# Fitting a minibinder to the helical face of YgiN

How does a small protein grip a surface where oily side chains lie among charged ones? Covering the oily groups is favorable, but covering a charge strips away water that a partner must replace. This is the problem posed by a mostly helical site on the quinol monooxygenase YgiN from Bacteroidota.

Target sequence: MSNDSKPVTVLITSRIKPGKMETAKFELDTVIKTVIERESACQGIQVYDNPDDPQQLLIIEKWNSKDIFLGPHMQEPHMIAFMKVAESFLDGKAAFTFWNEVLSTT

Starting binder, 81 residues: GFEEAIKEAEEEFKKKPSAVNGAKVVDLAMKYEGKEEERLKVLKRFFKQLKEVRPDLYEIYLEHIKEFPYGEEVYEEIKKQ

The predicted pose of the binder on its target:
Amino acid sequence: MSNDSKPVTVLITSRIKPGKMETAKFELDTVIKTVIERESACQGIQVYDNPDDPQQLLIIEKWNSKDIFLGPHMQEPHMIAFMKVAESFLDGKAAFTFWNEVLSTT
Amino acid sequence: GFEEAIKEAEEEFKKKPSAVNGAKVVDLAMKYEGKEEERLKVLKRFFKQLKEVRPDLYEIYLEHIKEFPYGEEVYEEIKKQ
Repeated sequence: MSNDSKPVTVLITSRIKPGKMETAKFELDTVIKTVIERESACQGIQVYDNPDDPQQLLIIEKWNSKDIFLGPHMQEPHMIAFMKVAESFLDGKAAFTFWNEVLSTT
Repeated sequence: GFEEAIKEAEEEFKKKPSAVNGAKVVDLAMKYEGKEEERLKVLKRFFKQLKEVRPDLYEIYLEHIKEFPYGEEVYEEIKKQ
């Protein structure tokens, strides 16, 4: 294997407890900014809500590699802090899927 | 410097008291290689603020401190206040 830096797109789907969406967005705002500031392997993060489901969030993240996302990223102090508070607003477990970008206009 | 970084982190938490911003204060203070009394002063001040602003984070950060070198001593000093 000659290339450990194969880019990956991570789709993270979450359900947020009723009444906790503002809390979730509040906590997410600082963690995603901290990721961009401190983790050069992260190429970008976008957070979406669903106008047809007020409990749903979709987070799309682009990373230099899946191994960095699953390993060092998850061990960062800001990620540990965020995940602990996330227990208070998540309704169940977040789901993660990993994708290769095959076509792009950007 | 260290004191500037700590002051900036404390100001960020005051403006926006998120879990990540609070953890930044704790992490910077615990990594300070300088004076132990200065570190403890910062942390005692911060934990008083936590009780008023984000009491839900108090125990989380207090347990987190134990993961650092010499963290048990700092943990005990903060619990005493």

All structures here are predicted, and every verdict on binding is computed from them rather than measured.

At the start, binder residues 16 to 21, running from a loop into helix 2, lie against target residues including F26, T30 and H78. Binder R54 pairs with target E27, and binder I60 rests on target K84.

## Y70→E

Is the Y70→E variant worth pursuing? Not for binding, which is predicted to be about unchanged. Neither side chain at this binder loop position makes steady contact with the target, so the new charge has no obvious partner. We keep the starting design.

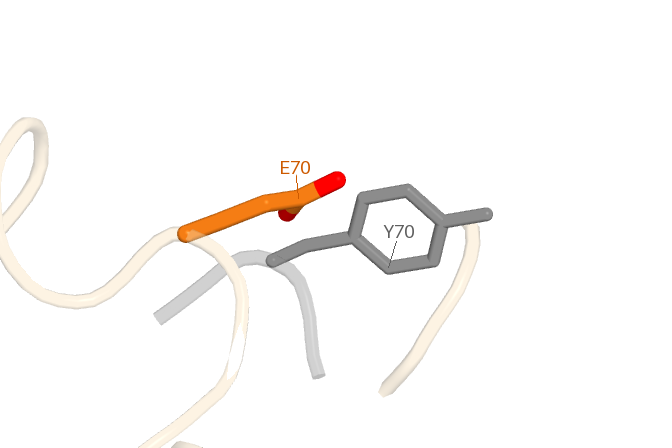
Y70→E, with the old side chain gray and the new one orange; target residues, blue in close-ups, are too distant to appear. Dashes in these pictures mark polar contacts in a single prediction; the text counts only contacts that most of the models share.

## I6→V/D27→E/Q49→L

Is I6→V/D27→E/Q49→L harmful or helpful to the complex? Helpful, the prediction says, and this becomes the best design so far.

In helix 2, binder D27 only grazes target P77. Glutamate, one carbon longer, packs against that proline and forms a salt bridge with target R38. Nearby, binder K24 gains a hydrogen bond to target T34. Positions 6 and 49, in helices 1 and 3, stay off the target. The added reach is a plausible cause, though the three mutations are not tested separately.

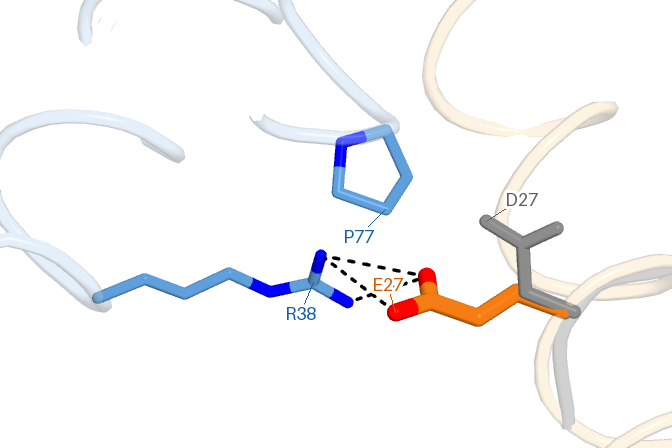
Binder D27→E beside target R38 and P77.

## A19→S

What should we expect of A19→S? Binding is likely impaired relative to the best design so far, and alanine stays.

Both residues, early in helix 2, touch target V85 and make a backbone hydrogen bond to target E27. Serine even adds a side-chain hydrogen bond to that glutamate, so the contacts do not explain the loss. Perhaps the new bond fails to repay the cost of taking a hydroxyl out of water.

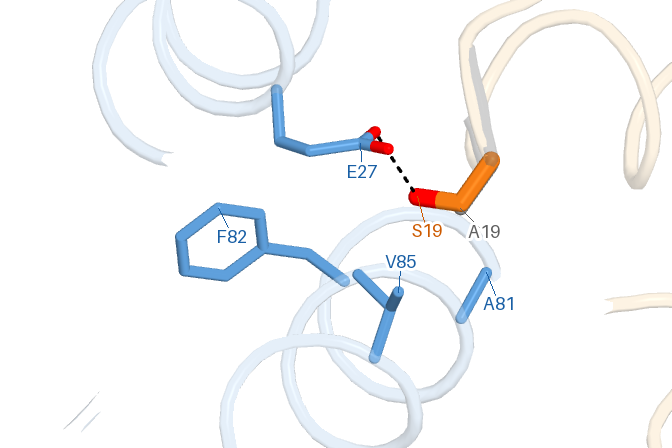
Binder A19→S among target E27, A81, F82 and V85.

## K31→R/V42→A/H64→D

Does K31→R/V42→A/H64→D leave binding better or worse? Better, as modelled, and all three mutations are carried forward.

In helix 4, binder H64 scarcely meets target K84, whereas aspartate forms a salt bridge with it. Positions 31 and 42, in helices 2 and 3, have no lasting target contact before or after. The new charge pair may account for the gain, but its share is not isolated.

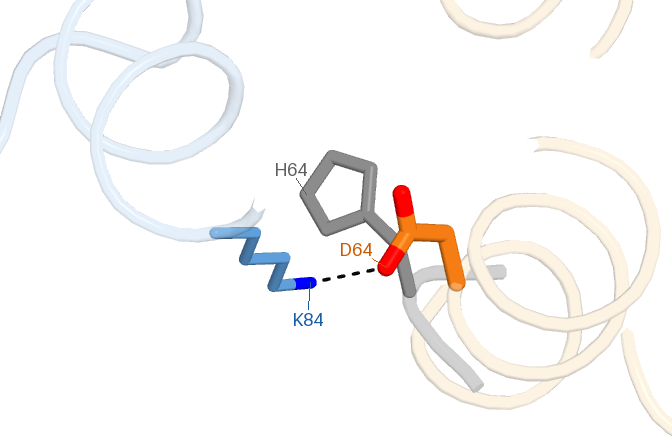
Binder H64→D beside target K84.

## V20→Y

Would V20→Y make a stronger or a weaker candidate? Weaker, it seems from the prediction, so valine stays.

Binder V20 in helix 2 nestles against target V31, H78 and F82. Tyrosine instead lies against target P77, H78 and A81 and hydrogen-bonds to R38. Meanwhile, binder K16 loses its salt bridge to target D29, and binder S18 and K24 lose hydrogen bonds to target T30 and T34. The large ring probably wins its contacts by unseating its neighbors.

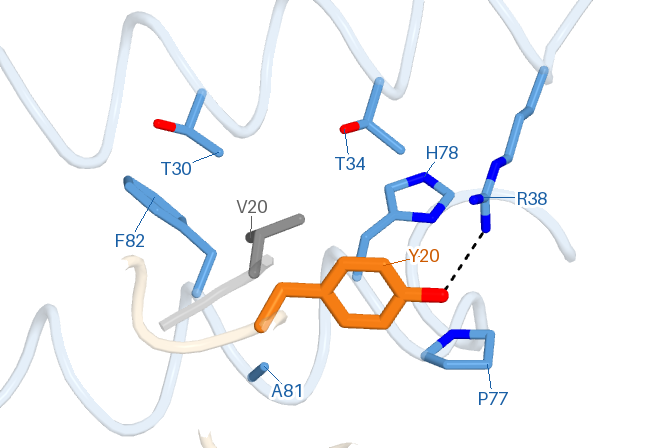
Binder V20→Y with target T30, T34, R38, P77, H78, A81 and F82.

## S18→A/A19→L/I60→G

With S18→A/A19→L/I60→G, is binding tightened or loosened? Greatly loosened, by the look of the prediction, and the variant is dropped.

The binder cannot be placed reliably, so we can reason only from the old contacts. Alanine lacks the hydroxyl that binder S18 offers target T30. Leucine may crowd the space where binder A19 meets target E27 and V85. Glycine removes a light touch on target K84 and V85 and may weaken helix 4. Any of these could contribute.

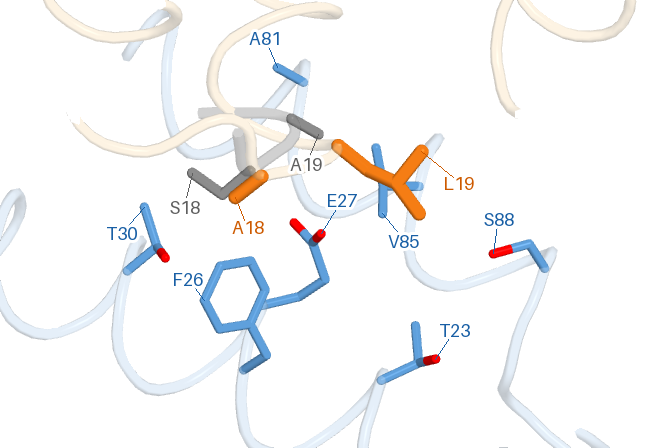
Binder S18→A/A19→L with target residues including F26, E27, T30 and V85.

## D64→L

Is D64→L worth pursuing? Yes, it is predicted to bind far better, and it becomes the best design so far.

Binder position 64 gives up its salt bridge with target K84 and packs against target P77 and I80. Because this is a single mutation, the credit is clear. An exposed salt bridge competes with water and often earns little, so covering this nonpolar patch is probably worth more. Even a residue that arrives in an improved variant can be bettered by different chemistry.

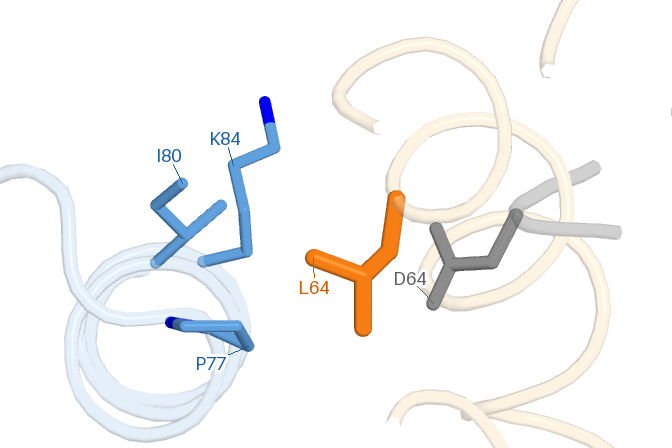
Binder D64→L with target P77, I80 and K84.

## K44→R/E67→N/V74→A

Does K44→R/E67→N/V74→A harm or help the complex? Neither; it is computed to be roughly neutral and is not adopted. Binder positions 44 and 74, in helices 3 and 5, hold no steady target contact. Position 67 in helix 4 merely brushes target I80 with either side chain.

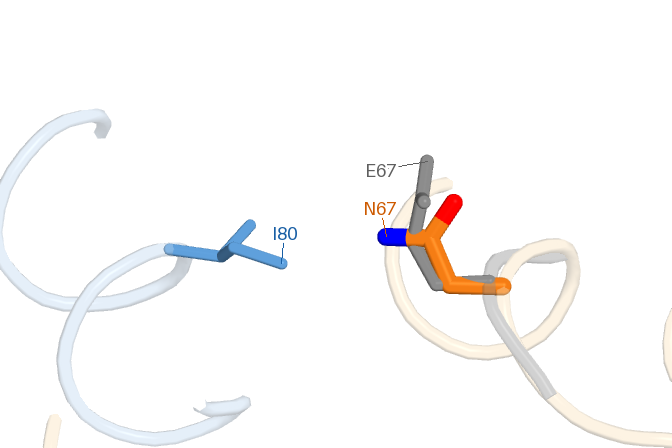
Binder E67→N near target I80.

## A23→G/E27→T/R54→L

What is the expected outcome of A23→G/E27→T/R54→L? Binding is likely much impaired, and the best design so far stands.

Salt bridges vanish between binder E27 and target R38, and between binder loop residue R54 and the target's own E27. The new threonine does pack against target P77 and I80, while glycine at binder position 23 keeps only a faint touch on target A81. The binder shifts, and its S18 lets go of target T30. The lost charge pairs may have set its orientation, although glycine could also loosen helix 2.

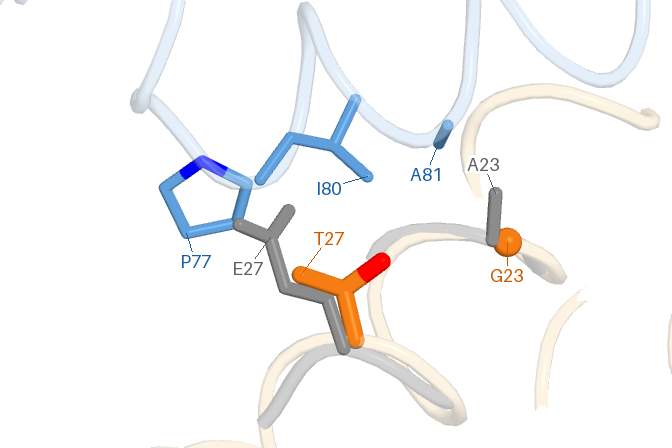
Binder A23→G/E27→T near target P77, I80 and A81, with the old binder laid onto the new pose.

## L64→K

Does L64→K leave binding better or worse? Far worse, by prediction, so leucine is retained.

Lysine loses the packing against target P77 and I80 and finds no stable replacement. Binder L57 also loses contact with target V85. A charged tip presumably prefers water to this nonpolar patch, and nearby target K84 may repel it.

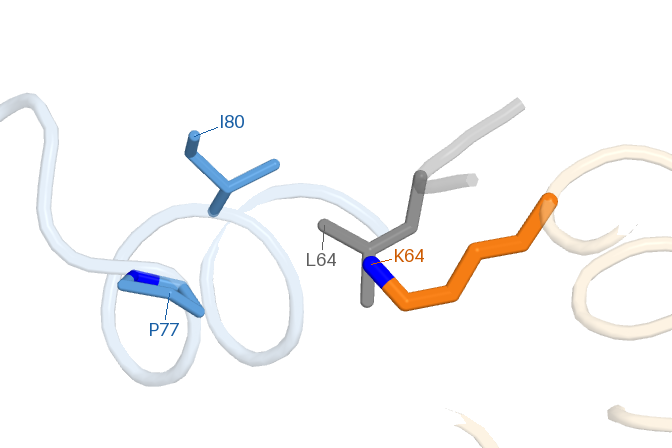
Binder L64→K beside target P77 and I80.

## V74→A

Would V74→A alone be a stronger or a weaker candidate? Neither; its modelled binding seems equivalent, and we keep valine. This helix 5 position does not engage the target with either residue.

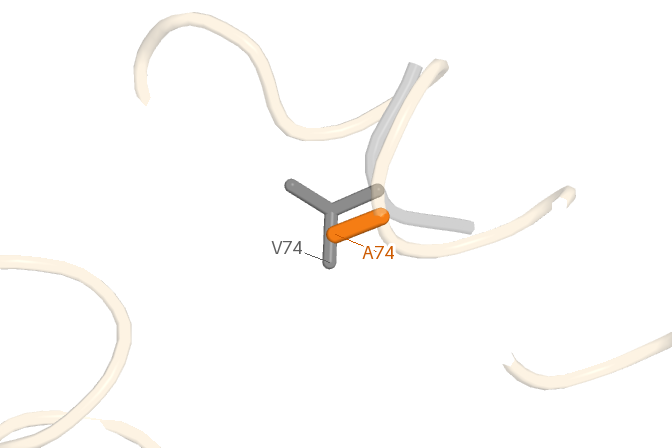
Binder V74→A, with no target residue near enough to draw.

## K24→R/E27→D/E67→D

Does K24→R/E27→D/E67→D tighten or loosen binding? It loosens it, judging by the prediction, and is set aside.

Every charge is conserved, but the geometry changes. Arginine at binder position 24 loses lysine's hydrogen bond and packing with target T34 while staying near the like-charged target R38. The shorter binder D27 still touches target P77 but no longer bridges to R38. Binder position 67 skims target I80 as before. Side-chain length and shape along helix 2 appear to matter, though we cannot divide the loss among the mutations.

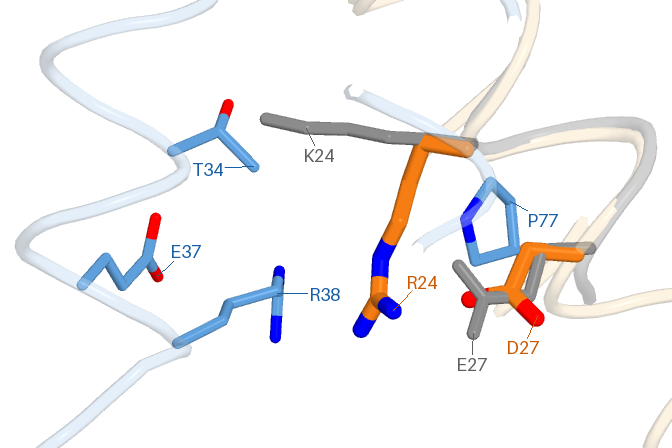
Binder K24→R/E27→D with target T34, E37, R38 and P77.

## E67→N

Is E67→N worth pursuing on its own? Not for binding; the prediction is essentially unchanged, and glutamate stays. Both side chains only graze target I80, which suggests that the charge at this edge of the interface matters little.

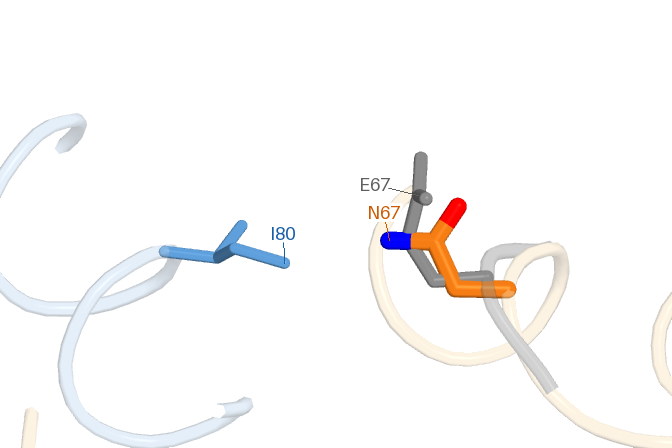
Binder E67→N alongside target I80.

## V20→S/A23→L/L64→Y

Is V20→S/A23→L/L64→Y harmful or helpful? Very harmful to the modelled complex, so none of it is kept.

Serine at binder position 20 retains target T30 but loses V31, T34 and H78. Tyrosine at binder position 64 hardly reaches target P77 and leaves I80. Binder L23 packs more fully than alanine against target P77, H78 and A81, yet binder K24 loses its hold on target T34 and R38. Added bulk in one place apparently cannot offset the lost fit, and may itself push the helices apart.

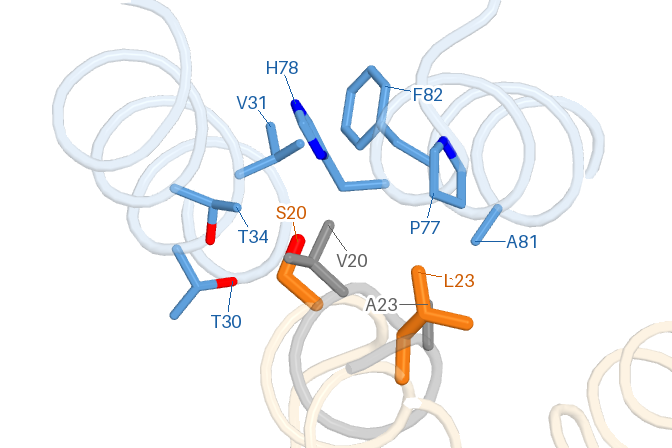
Binder V20→S/A23→L with target residues including T30, V31, T34, P77, H78 and A81.

## Y32→H

What do we expect from Y32→H? Binding is likely comparable to the best design so far, which stays in place. Neither ring at this binder loop position makes a lasting contact with the target.

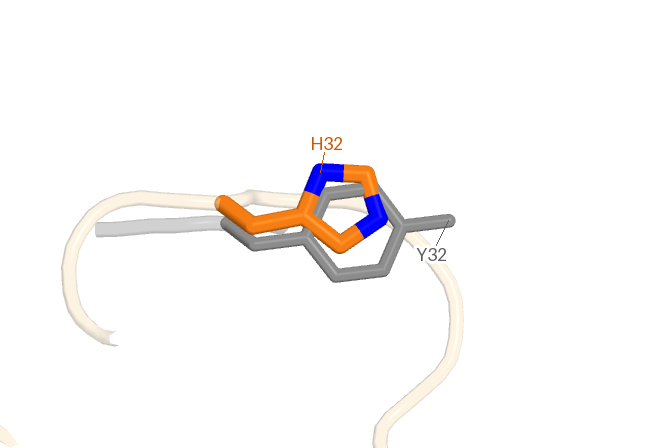
Binder Y32→H, with no target residue close enough to show.

## A19→E/I60→V/E67→P

Does A19→E/I60→V/E67→P leave binding better or worse? Far worse, as computed, and the variant is discarded.

No dependable arrangement of the complex emerges, so the reasons are conjecture. Glutamate at binder position 19 would bring bulk and negative charge beside target E27. Valine shortens binder I60, which rests on target K84 and V85, and proline may distort helix 4.

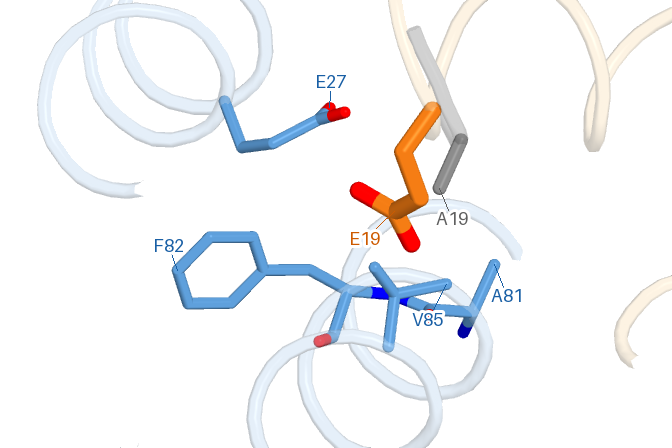
Binder A19→E with target E27, A81, F82 and V85.

## What this surface asks of a binder

The best design overall is the one reached with D64→L. Relative to the start it carries I6→V/D27→E/K31→R/V42→A/Q49→L/H64→L, and it is predicted to bind far better, with a confidently modelled interface.

Final sequence: GFEEAVKEAEEEFKKKPSAVNGAKVVELAMRYEGKEEERLKALKRFFKLLKEVRPDLYEIYLELIKEFPYGEEVYEEIKKQ

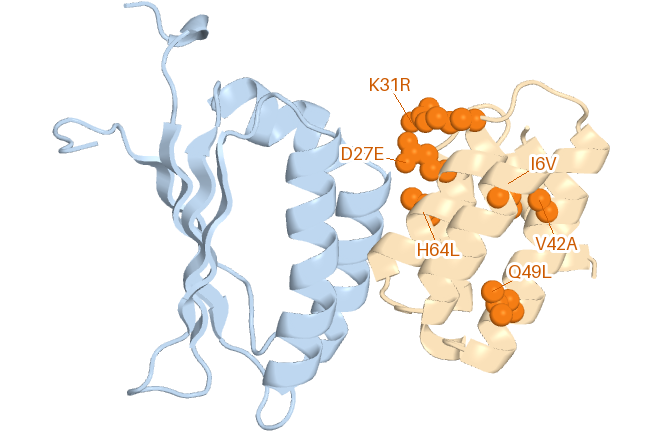
The whole final complex, with the target pale blue, the binder pale orange and side chains that differ from the start as orange spheres.

The predictions favor nonpolar side chains of fitting size. The clearest case is leucine at binder position 64, against target P77 and I80, where aspartate and lysine both fare far worse. Binder position 20 favors compact valine over tyrosine against target T30, V31, T34 and H78. Position 19 favors alanine beside target V85, where even serine lowers predicted binding. Binder L57, I60 and F68 extend the packing over target V85, K84 and P77, while binder residues 16 to 18 cover target F26.

Around this packing, the favored design places polar groups that reach their partners: binder K16 to target D29, S18 to target T30, K24 to target T34, E27 to target R38 and R54 to target E27. Their individual worth is less certain, since none is mutated alone.

The predictions argue against crowding positions 19 and 20, putting a charge at 64, and probably shortening the acid at binder position 27. Mutations confined to positions with little or no target contact, such as 32, 70 and 74, leave expected binding about where it is.